A nanobody against a Luteimonas N-acetyltransferase

The starting design was a 125-residue nanobody: QVQLVESGGGSVQAGGSLRLSCAASGNTPLLSLVGWFRQGPGKEREGVASILTFLDLTYYTDSVKGRFTISQDNAKNTIYLQMNSLKPEDTAMYFCAGSSYSVRNSLDPAYYDYWGRGTQVTVSS

It sat across a strand and a helix of its target, a GNAT superfamily N-acetyltransferase from an unclassified Luteimonas: MPALEIVPLQWVIEDAGVLIGGLSAELYLGWLSIHVLWVDEAVRHRGFGTRLLRHAEDAARAQGAHAAFLDTFDWQALAFYRRHGYACFGTLDDFPPGHTRHFLRKSLVAVDAPP

The predicted pose of the binder on its target:
């Protein structure tokens, strides 16, 4: 079993003392595992979600990560992640009943594009 | 091995202006959070201004709002503090501080991992 070192990554964003967004993730085994990305609705049009996601990917790449993955529910931000190059590699149907949980991944390195 | 180096301190008359610079160098992780702190005679170190570099999002302590501006030049990897309408109460040693991966936009010094050695600002009446 490879040695497991988990490096937490966390950004908490406040504006005038009010929490307006954040990202929580972990680096391990060469992957960025994104757990939470949230931006308050009042500031969502300012591109903060995109900038925060890109910054987390850059930080992970600087520490040697070659890929990222996450899961999201069909009522959450599936379209957002797909616009940022995340591709679905699995689903769990009826999780919860009537809904689908999607599992997404993205390569963080430019030279690994498939033929 | 982040190295933070402040410059631009000095003496100025009340009402004047100074611009502080903080340069980050070395083969280091990206800085996500940069802040300016100060410590006046007989006082505890206090946060002045911070910036989340990837959002260009700034925060200021109440006593400097409208007078001080934190900004960045990503091409030069440099953070600035423009200090206008300076008052004698602004006299202090000013420190640049930063953090990379587990950050919160805050003026609490506990959230900062890297610190400069400081530059003196003196405002006379």
């Amino acid at each position: 079993m490879p040695a497991l070192e988990i490096v937490p990554l966390q950004w908490v964003i406040e504006d005038a003392g009010v929490l307006i967004g954040g990202l929580s993730a972990e680096l391990y085994l060469g992957w960025l595992s994104i757990h939470v990305l949230w931006v308050d609705e009042a500031v969502r049009h300012r591109g903060f979600g995109t900038r925060l996601l890109r910054h987390a990917e850059d930080a992970a790449r600087a520490q040697g990560a070659h890929a990222a993955f996450l899961d999201t529910f069909d009522w959450q931000a599936l379209a957002f992640y797909r616009r940022h190059g995340y591709a679905c590699f699995g689903t769990l149907d009826d999780f919860p009943p009537g809904h689908t949980r999607h599992f997404l991944r993205k390569s963080l390195v430019a030279v690994d594009a498939p033929p | 091995q982040v190295q933070l180096v402040e410059s631009g301190g000095g003496s100025v008359q009340a009402g004047g202006s100074l611009r502080l610079s903080c340069a980050a160098s070395g083969n280091t992780p990206l800085l996500s959070l940069v802040g300016w702190f100060r410590q006046g005679p007989g006082k505890e170190r206090e946060g002045v201004a911070s910036i989340l570099t990837f959002l260009d999002l700034t925060y200021y302590t109440d006593s400097v709002k409208g007078r001080f501006t934190i900004s960045q030049d990503n091409a030069k990897n440099t953070i600035y503090l423009q200090m206008n309408s300076l008052k004698p109460e602004d006299t202090a040693m000013y420190f640049c501080a930063g953090s990379s991966y587990s950050v919160r936009n805050s003026l609490d010094p506990a959230y900062y991992d890297y610190w400069g050695r400081g530059t003196q600002v003196t405002v006379s009446s």

All structures and effects on binding here were computed from a model of the interface, and none was measured. Numbering is sequential along each chain, not by an antibody scheme, and residues are the binder's unless marked as the target's.

In CDR1, Ser32 hydrogen-bonded to target Trp11 and His55. In CDR2, Phe54 lay against target Trp11, Leu52 and His55, and Leu55 against target Ile13, Phe48 and Arg51. In CDR3, Val103 paired backbone to backbone with target Gln10 and Val12, and Arg104 formed a salt bridge with target Glu14.

1. With leucine 30 to lysine, serine 32 to leucine, leucine 52 to arginine and valine 103 to serine introduced, predicted affinity fell sharply. No reliable pose emerged. Leucine cannot make Ser32's side-chain hydrogen bonds, and arginine put a charge where Leu52 had covered target Ile13, so either may have contributed.

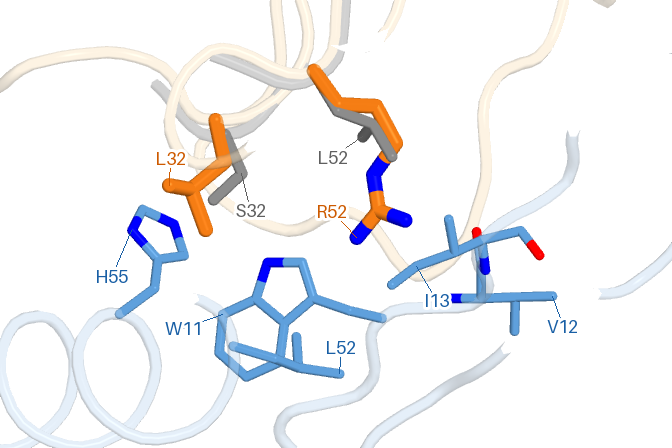
Serine 32 to leucine and leucine 52 to arginine on the parent's pose, with old side chains gray, new ones orange and target residues, including Trp11, Ile13 and His55, blue. Dashes in these pictures mark polar contacts in a single prediction; the text follows the consensus of the predictions, so the two can differ.

2. The serine 100 to valine design's predicted affinity sank below the parent's. Ser100 had only grazed target Trp11 and the new pose was uncertain, so the contacts did not explain the loss.

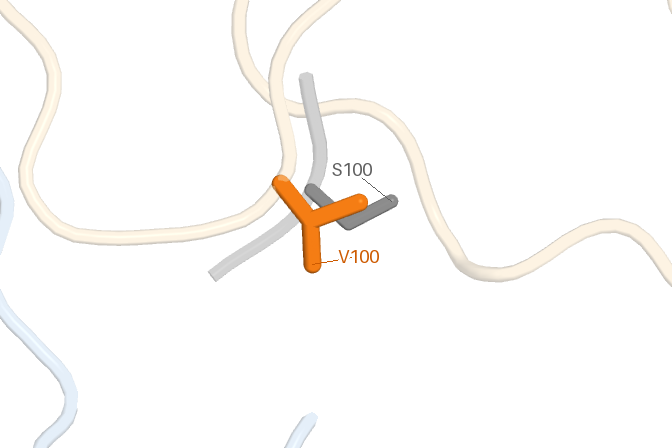
Serine 100 to valine, with no target residue near enough to draw.

3. Serine 102 to valine was expected to strengthen the complex, and this design became the parent. Serine had brushed target Pro8 and Gln10, and valine brushed only the latter. Valine's preference for extended backbone may have helped, though the contacts offered no clear reason.

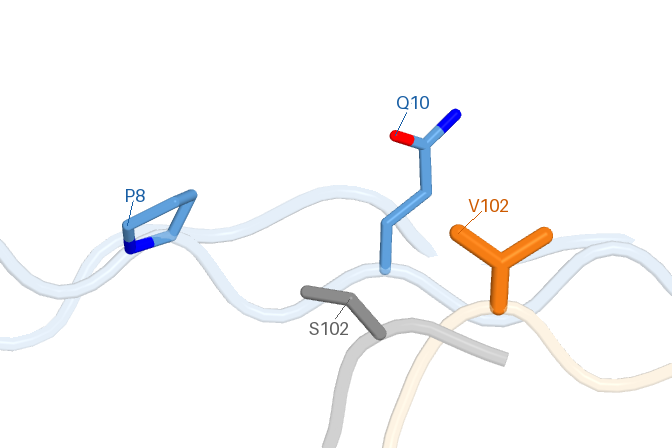
Serine 102 to valine beside target Pro8 and Gln10.

4. With proline 29 to isoleucine, serine 32 to tyrosine, leucine 57 to tyrosine and tyrosine 101 to lysine, computed affinity dropped steeply. The binder could not be placed with confidence. Pro29 had rested on target Asp58 and Ala62, Leu57 on target Asp15, and Tyr101 on target Leu9. A ring may also have been too bulky for Ser32's site.

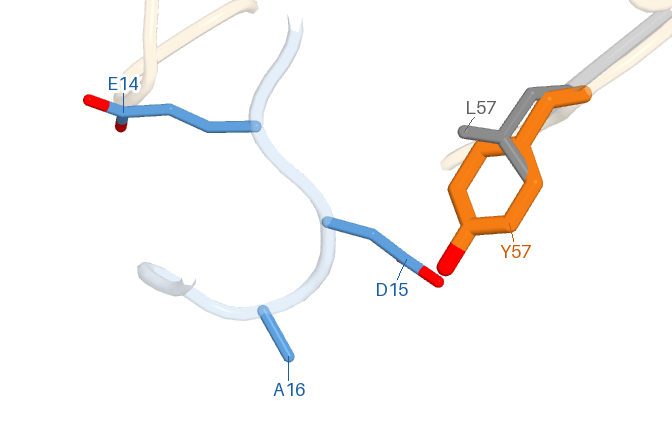
Leucine 57 to tyrosine on the parent's pose, near target Glu14, Asp15 and Ala16.

5. The design with serine 100 to methionine, tyrosine 101 to leucine and arginine 104 to tyrosine had a predicted affinity far below the parent's. Its pose was unresolved. Tyrosine could not replace Arg104's charge opposite target Glu14, one plausible cost among the three edits.

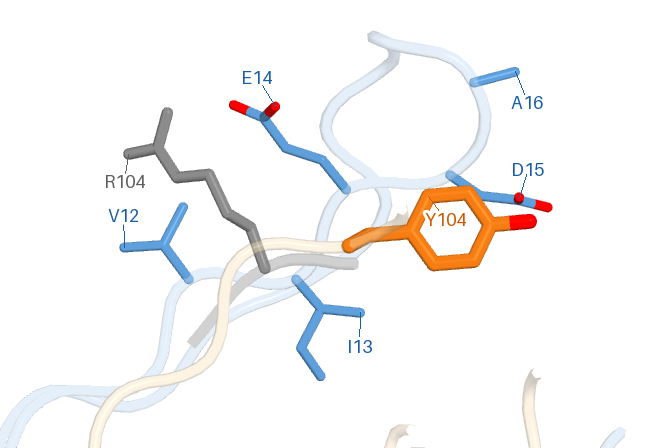
Arginine 104 to tyrosine on the parent's pose, beside target Val12 through Ala16.

6. Leucine 30 to phenylalanine, serine 32 to glutamine, phenylalanine 54 to tyrosine and leucine 55 to valine were expected to weaken the complex greatly. All four original residues had touched the target helix, Ser32 and Phe54 both at target His55. Reshaping them together probably spoiled that fit, though no dependable pose showed how.

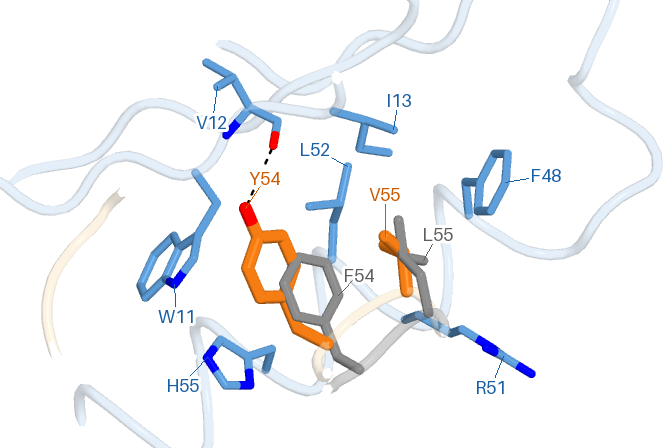
Phenylalanine 54 to tyrosine and leucine 55 to valine near target Trp11, Ile13, Phe48 and His55.

7. With leucine 30 to isoleucine, leucine 57 to isoleucine and valine 103 to serine, modelled affinity fell heavily. No clear pose remained. Leu30 had lain on target Ala59 and Gln63, and Val103 on target Trp11. Serine offers that ring less nonpolar surface, and the isoleucines' different branching may have mattered too.

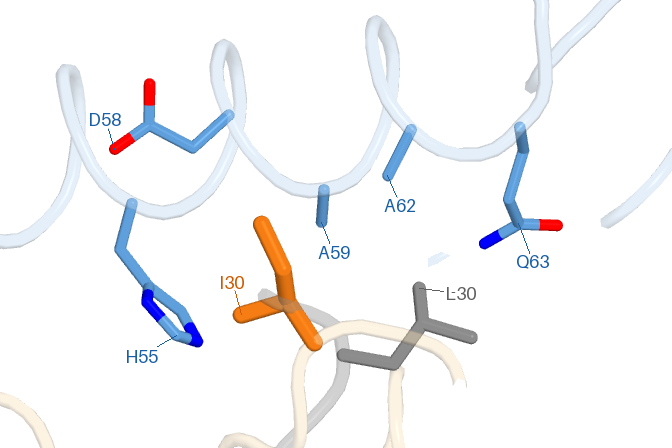
Leucine 30 to isoleucine near target Ala59, Ala62 and Gln63.

8. For proline 29 to arginine, leucine 31 to methionine and arginine 104 to tyrosine, predicted affinity sank far below the parent's. The placement was unreliable. Leu31 had scarcely reached target His55, so likelier costs were Pro29's packing on the helix and, again, the salt bridge to target Glu14.

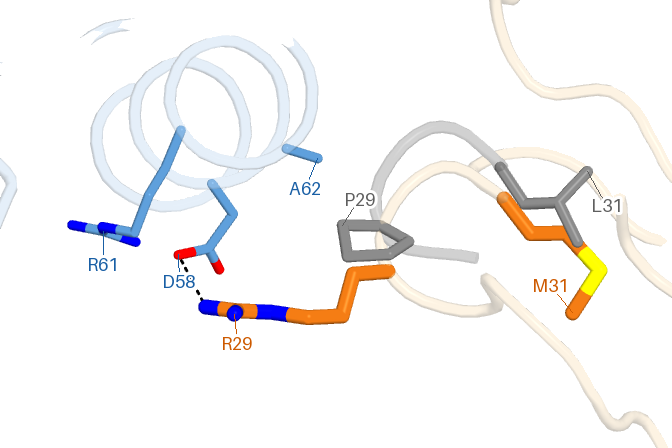
Proline 29 to arginine and leucine 31 to methionine, with target Asp58, Arg61 and Ala62.

9. Phenylalanine 54 to isoleucine and leucine 55 to lysine were expected to weaken the complex severely. The original pair had covered the hydrophobic patch of target Trp11, Ile13, Phe48 and Leu52. Removing a ring and adding a charge probably suited that surface poorly, and no convincing pose was found.

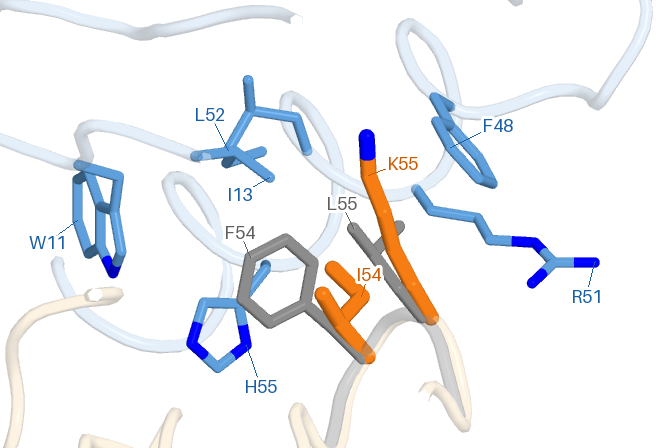
Phenylalanine 54 to isoleucine and leucine 55 to lysine on the parent's pose, near target Trp11, Ile13, Phe48 and Arg51.

10. With tyrosine 101 to asparagine and asparagine 105 to glycine, predicted affinity rose, and both edits were kept. Position 101 traded packing on target Leu9 for a hydrogen bond to the backbone of target Gln10. Gly105 made no steady contact, and Arg104 lost its packing on target Glu14 but kept the salt bridge. Val102 now made the backbone pairing that Val103 had made at the start, suggesting that the loop had shifted register.

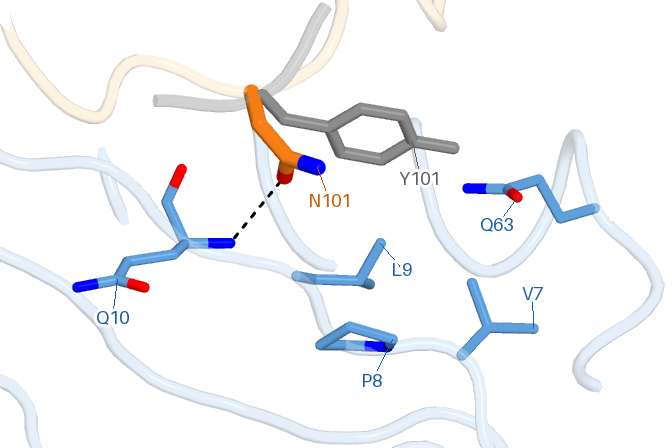
Tyrosine 101 to asparagine beside target Pro8, Leu9 and Gln10.

11. The design with phenylalanine 54 to tyrosine, leucine 57 to isoleucine and valine 102 to tyrosine came far below the parent in computed affinity. It had no trustworthy pose. Leu57 had by now been resting on target Phe48, and Val102 on target Trp11. A hydroxyl in Phe54's nonpolar site or a ring crowding the paired strand could have been responsible.

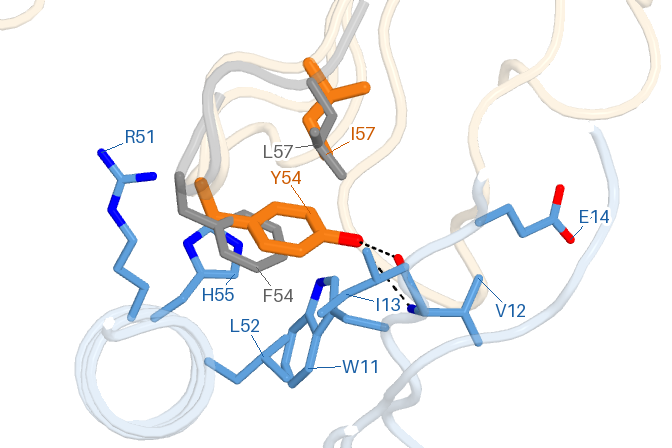
Phenylalanine 54 to tyrosine and leucine 57 to isoleucine near target Trp11, Ile13, Leu52 and His55.

12. Serine 32 to leucine, tyrosine 59 to tryptophan and arginine 104 to glycine were expected to leave the complex much weaker. The pose was uncertain, but each edit removed a polar group that had probably helped: Ser32 had bonded to target Trp11 and His55, Tyr59 to the backbone of target Glu14, and Arg104 to its carboxylate.

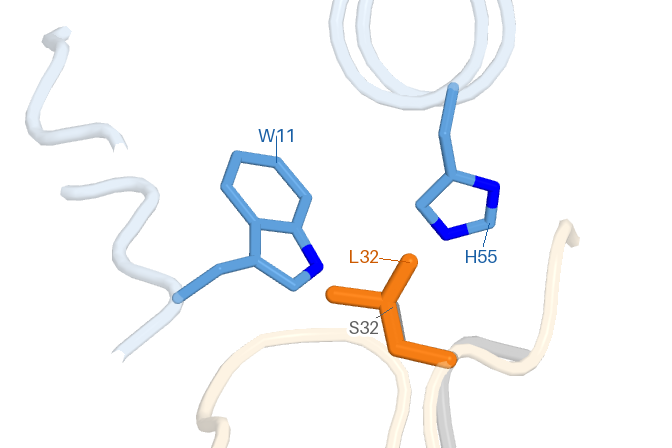
Serine 32 to leucine on the parent's pose, beside target Trp11 and His55.

13. With serine 100 to threonine and valine 102 to aspartate, predicted affinity fell sharply. Thr100 kept the backbone hydrogen bond to target Trp11. Asp102, however, lost both the packing on that ring and the pairing with target Gln10 and Val12. Aspartate, charged and a poor strand former, was the likelier cause.

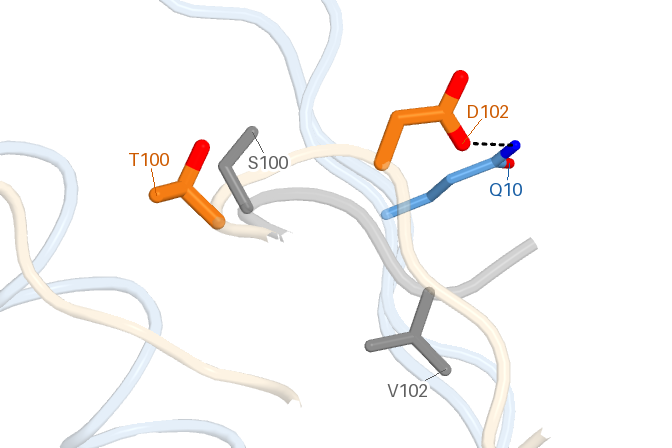
Serine 100 to threonine and valine 102 to aspartate near target Gln10, with the parent laid onto the new pose.

14. The leucine 52 to isoleucine design's modelled affinity sank below the parent's. Packing on target Ile13 dwindled to a light touch, perhaps because isoleucine branches nearer the backbone. Added packing of Phe54 on target Arg51 and Arg104 on target Glu14 apparently did not compensate.

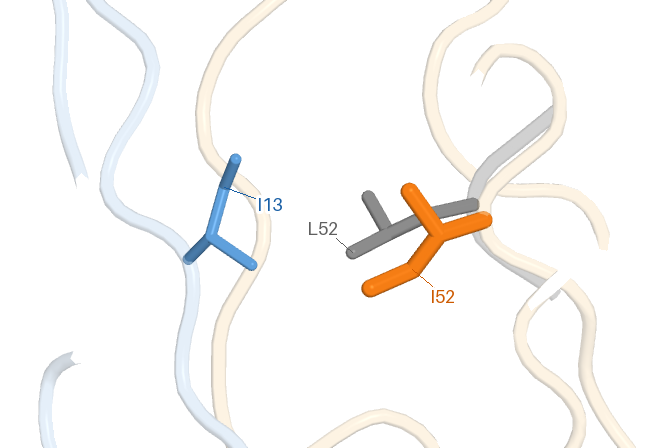
Leucine 52 to isoleucine beside target Ile13.

15. Serine 99 to alanine, serine 100 to valine and serine 106 to valine were expected to strengthen the complex, and all were carried forward. Positions 99 and 106 had no steady contact before or after, and Val100 kept the backbone bond to target Trp11. Asn101 gained a hydrogen bond to the backbone of target Pro8, and Val103 packed against target Gln10. Val100 had been unfavorable in design 2, so its effect seemed to depend on the surrounding loop.

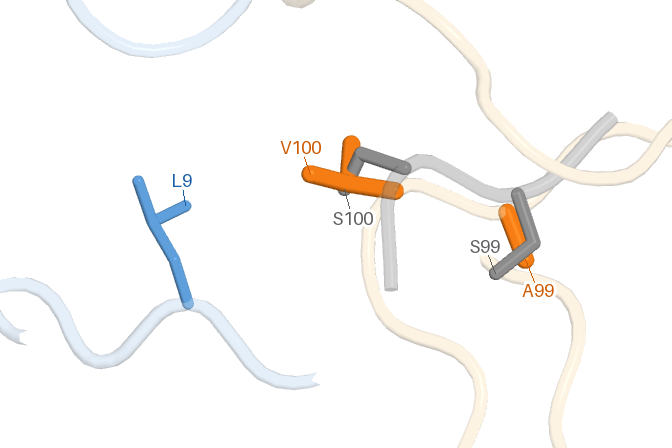
Serine 99 to alanine and serine 100 to valine, with target Leu9.

16. With proline 29 to alanine, leucine 33 to isoleucine, leucine 52 to isoleucine and glycine 105 to glutamate, predicted affinity rose, giving a new parent. Pro29 had only skimmed target Gln63, whereas Ala29 sat on target Asp58. Leu30 moved from target His55, Asp58 and Ala59 to target Ala62 and Gln63. This time Ile52 held its packing on target Ile13, and Phe54 again reached target Arg51. Positions 33 and 105 made no steady contact.

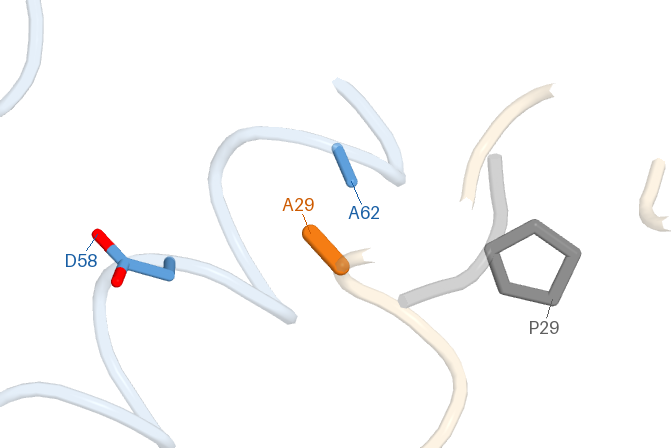
Proline 29 to alanine near target Asp58 and Ala62, with the parent laid onto the new pose.

17. The alanine 29 to proline design's predicted affinity dropped below the parent's. Position 29 left target Asp58, and Leu30 returned to its previous contacts. This reversal isolated a benefit of alanine, probably because proline's ring restricted how CDR1 could lie along the helix.

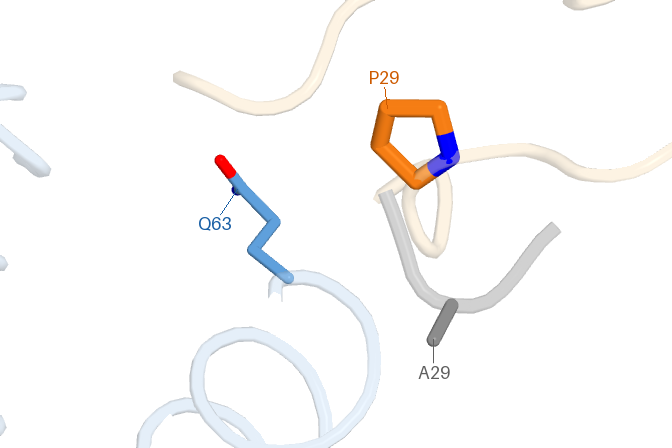
Alanine 29 to proline near target Gln63, with the parent laid onto the new pose.

Design 16 was the best overall, with a confidently modelled interface and predicted binding far better than the start's: QVQLVESGGGSVQAGGSLRLSCAASGNTALLSIVGWFRQGPGKEREGVASIITFLDLTYYTDSVKGRFTISQDNAKNTIYLQMNSLKPEDTAMYFCAGAVNVVREVLDPAYYDYWGRGTQVTVSS

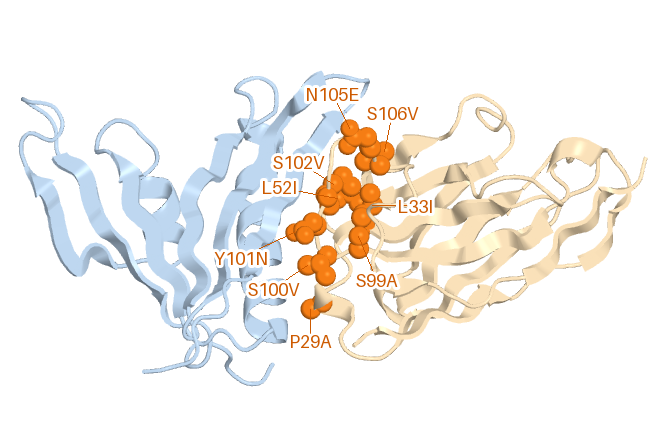
The final complex, with the target pale blue, the binder pale orange and side chains that differ from the start as orange spheres.

The predictions favored a binder that gripped both strand and helix around target Trp11. Nonpolar Ile52, Phe54, Leu55 and Leu57 covered the hydrophobic patch, while small, polar Ser32 bonded to target Trp11 and His55. Along the strand, the preference was for a strand-forming valine at 102, backbone contacts from Val100 and Asn101, and Arg104's charge and Tyr59's hydrogen bond at target Glu14. On the helix, it was for alanine at 29 beside Leu30.

The predictions argued against proline at 29, bulk at 32, charge in the CDR2 patch, aspartate or tyrosine at 102, and losing Phe54 or Arg104, although only the proline was tested alone. Val100 and Ile52 each lost as single edits yet belonged to the best design, so such residues are best judged together with their neighbors.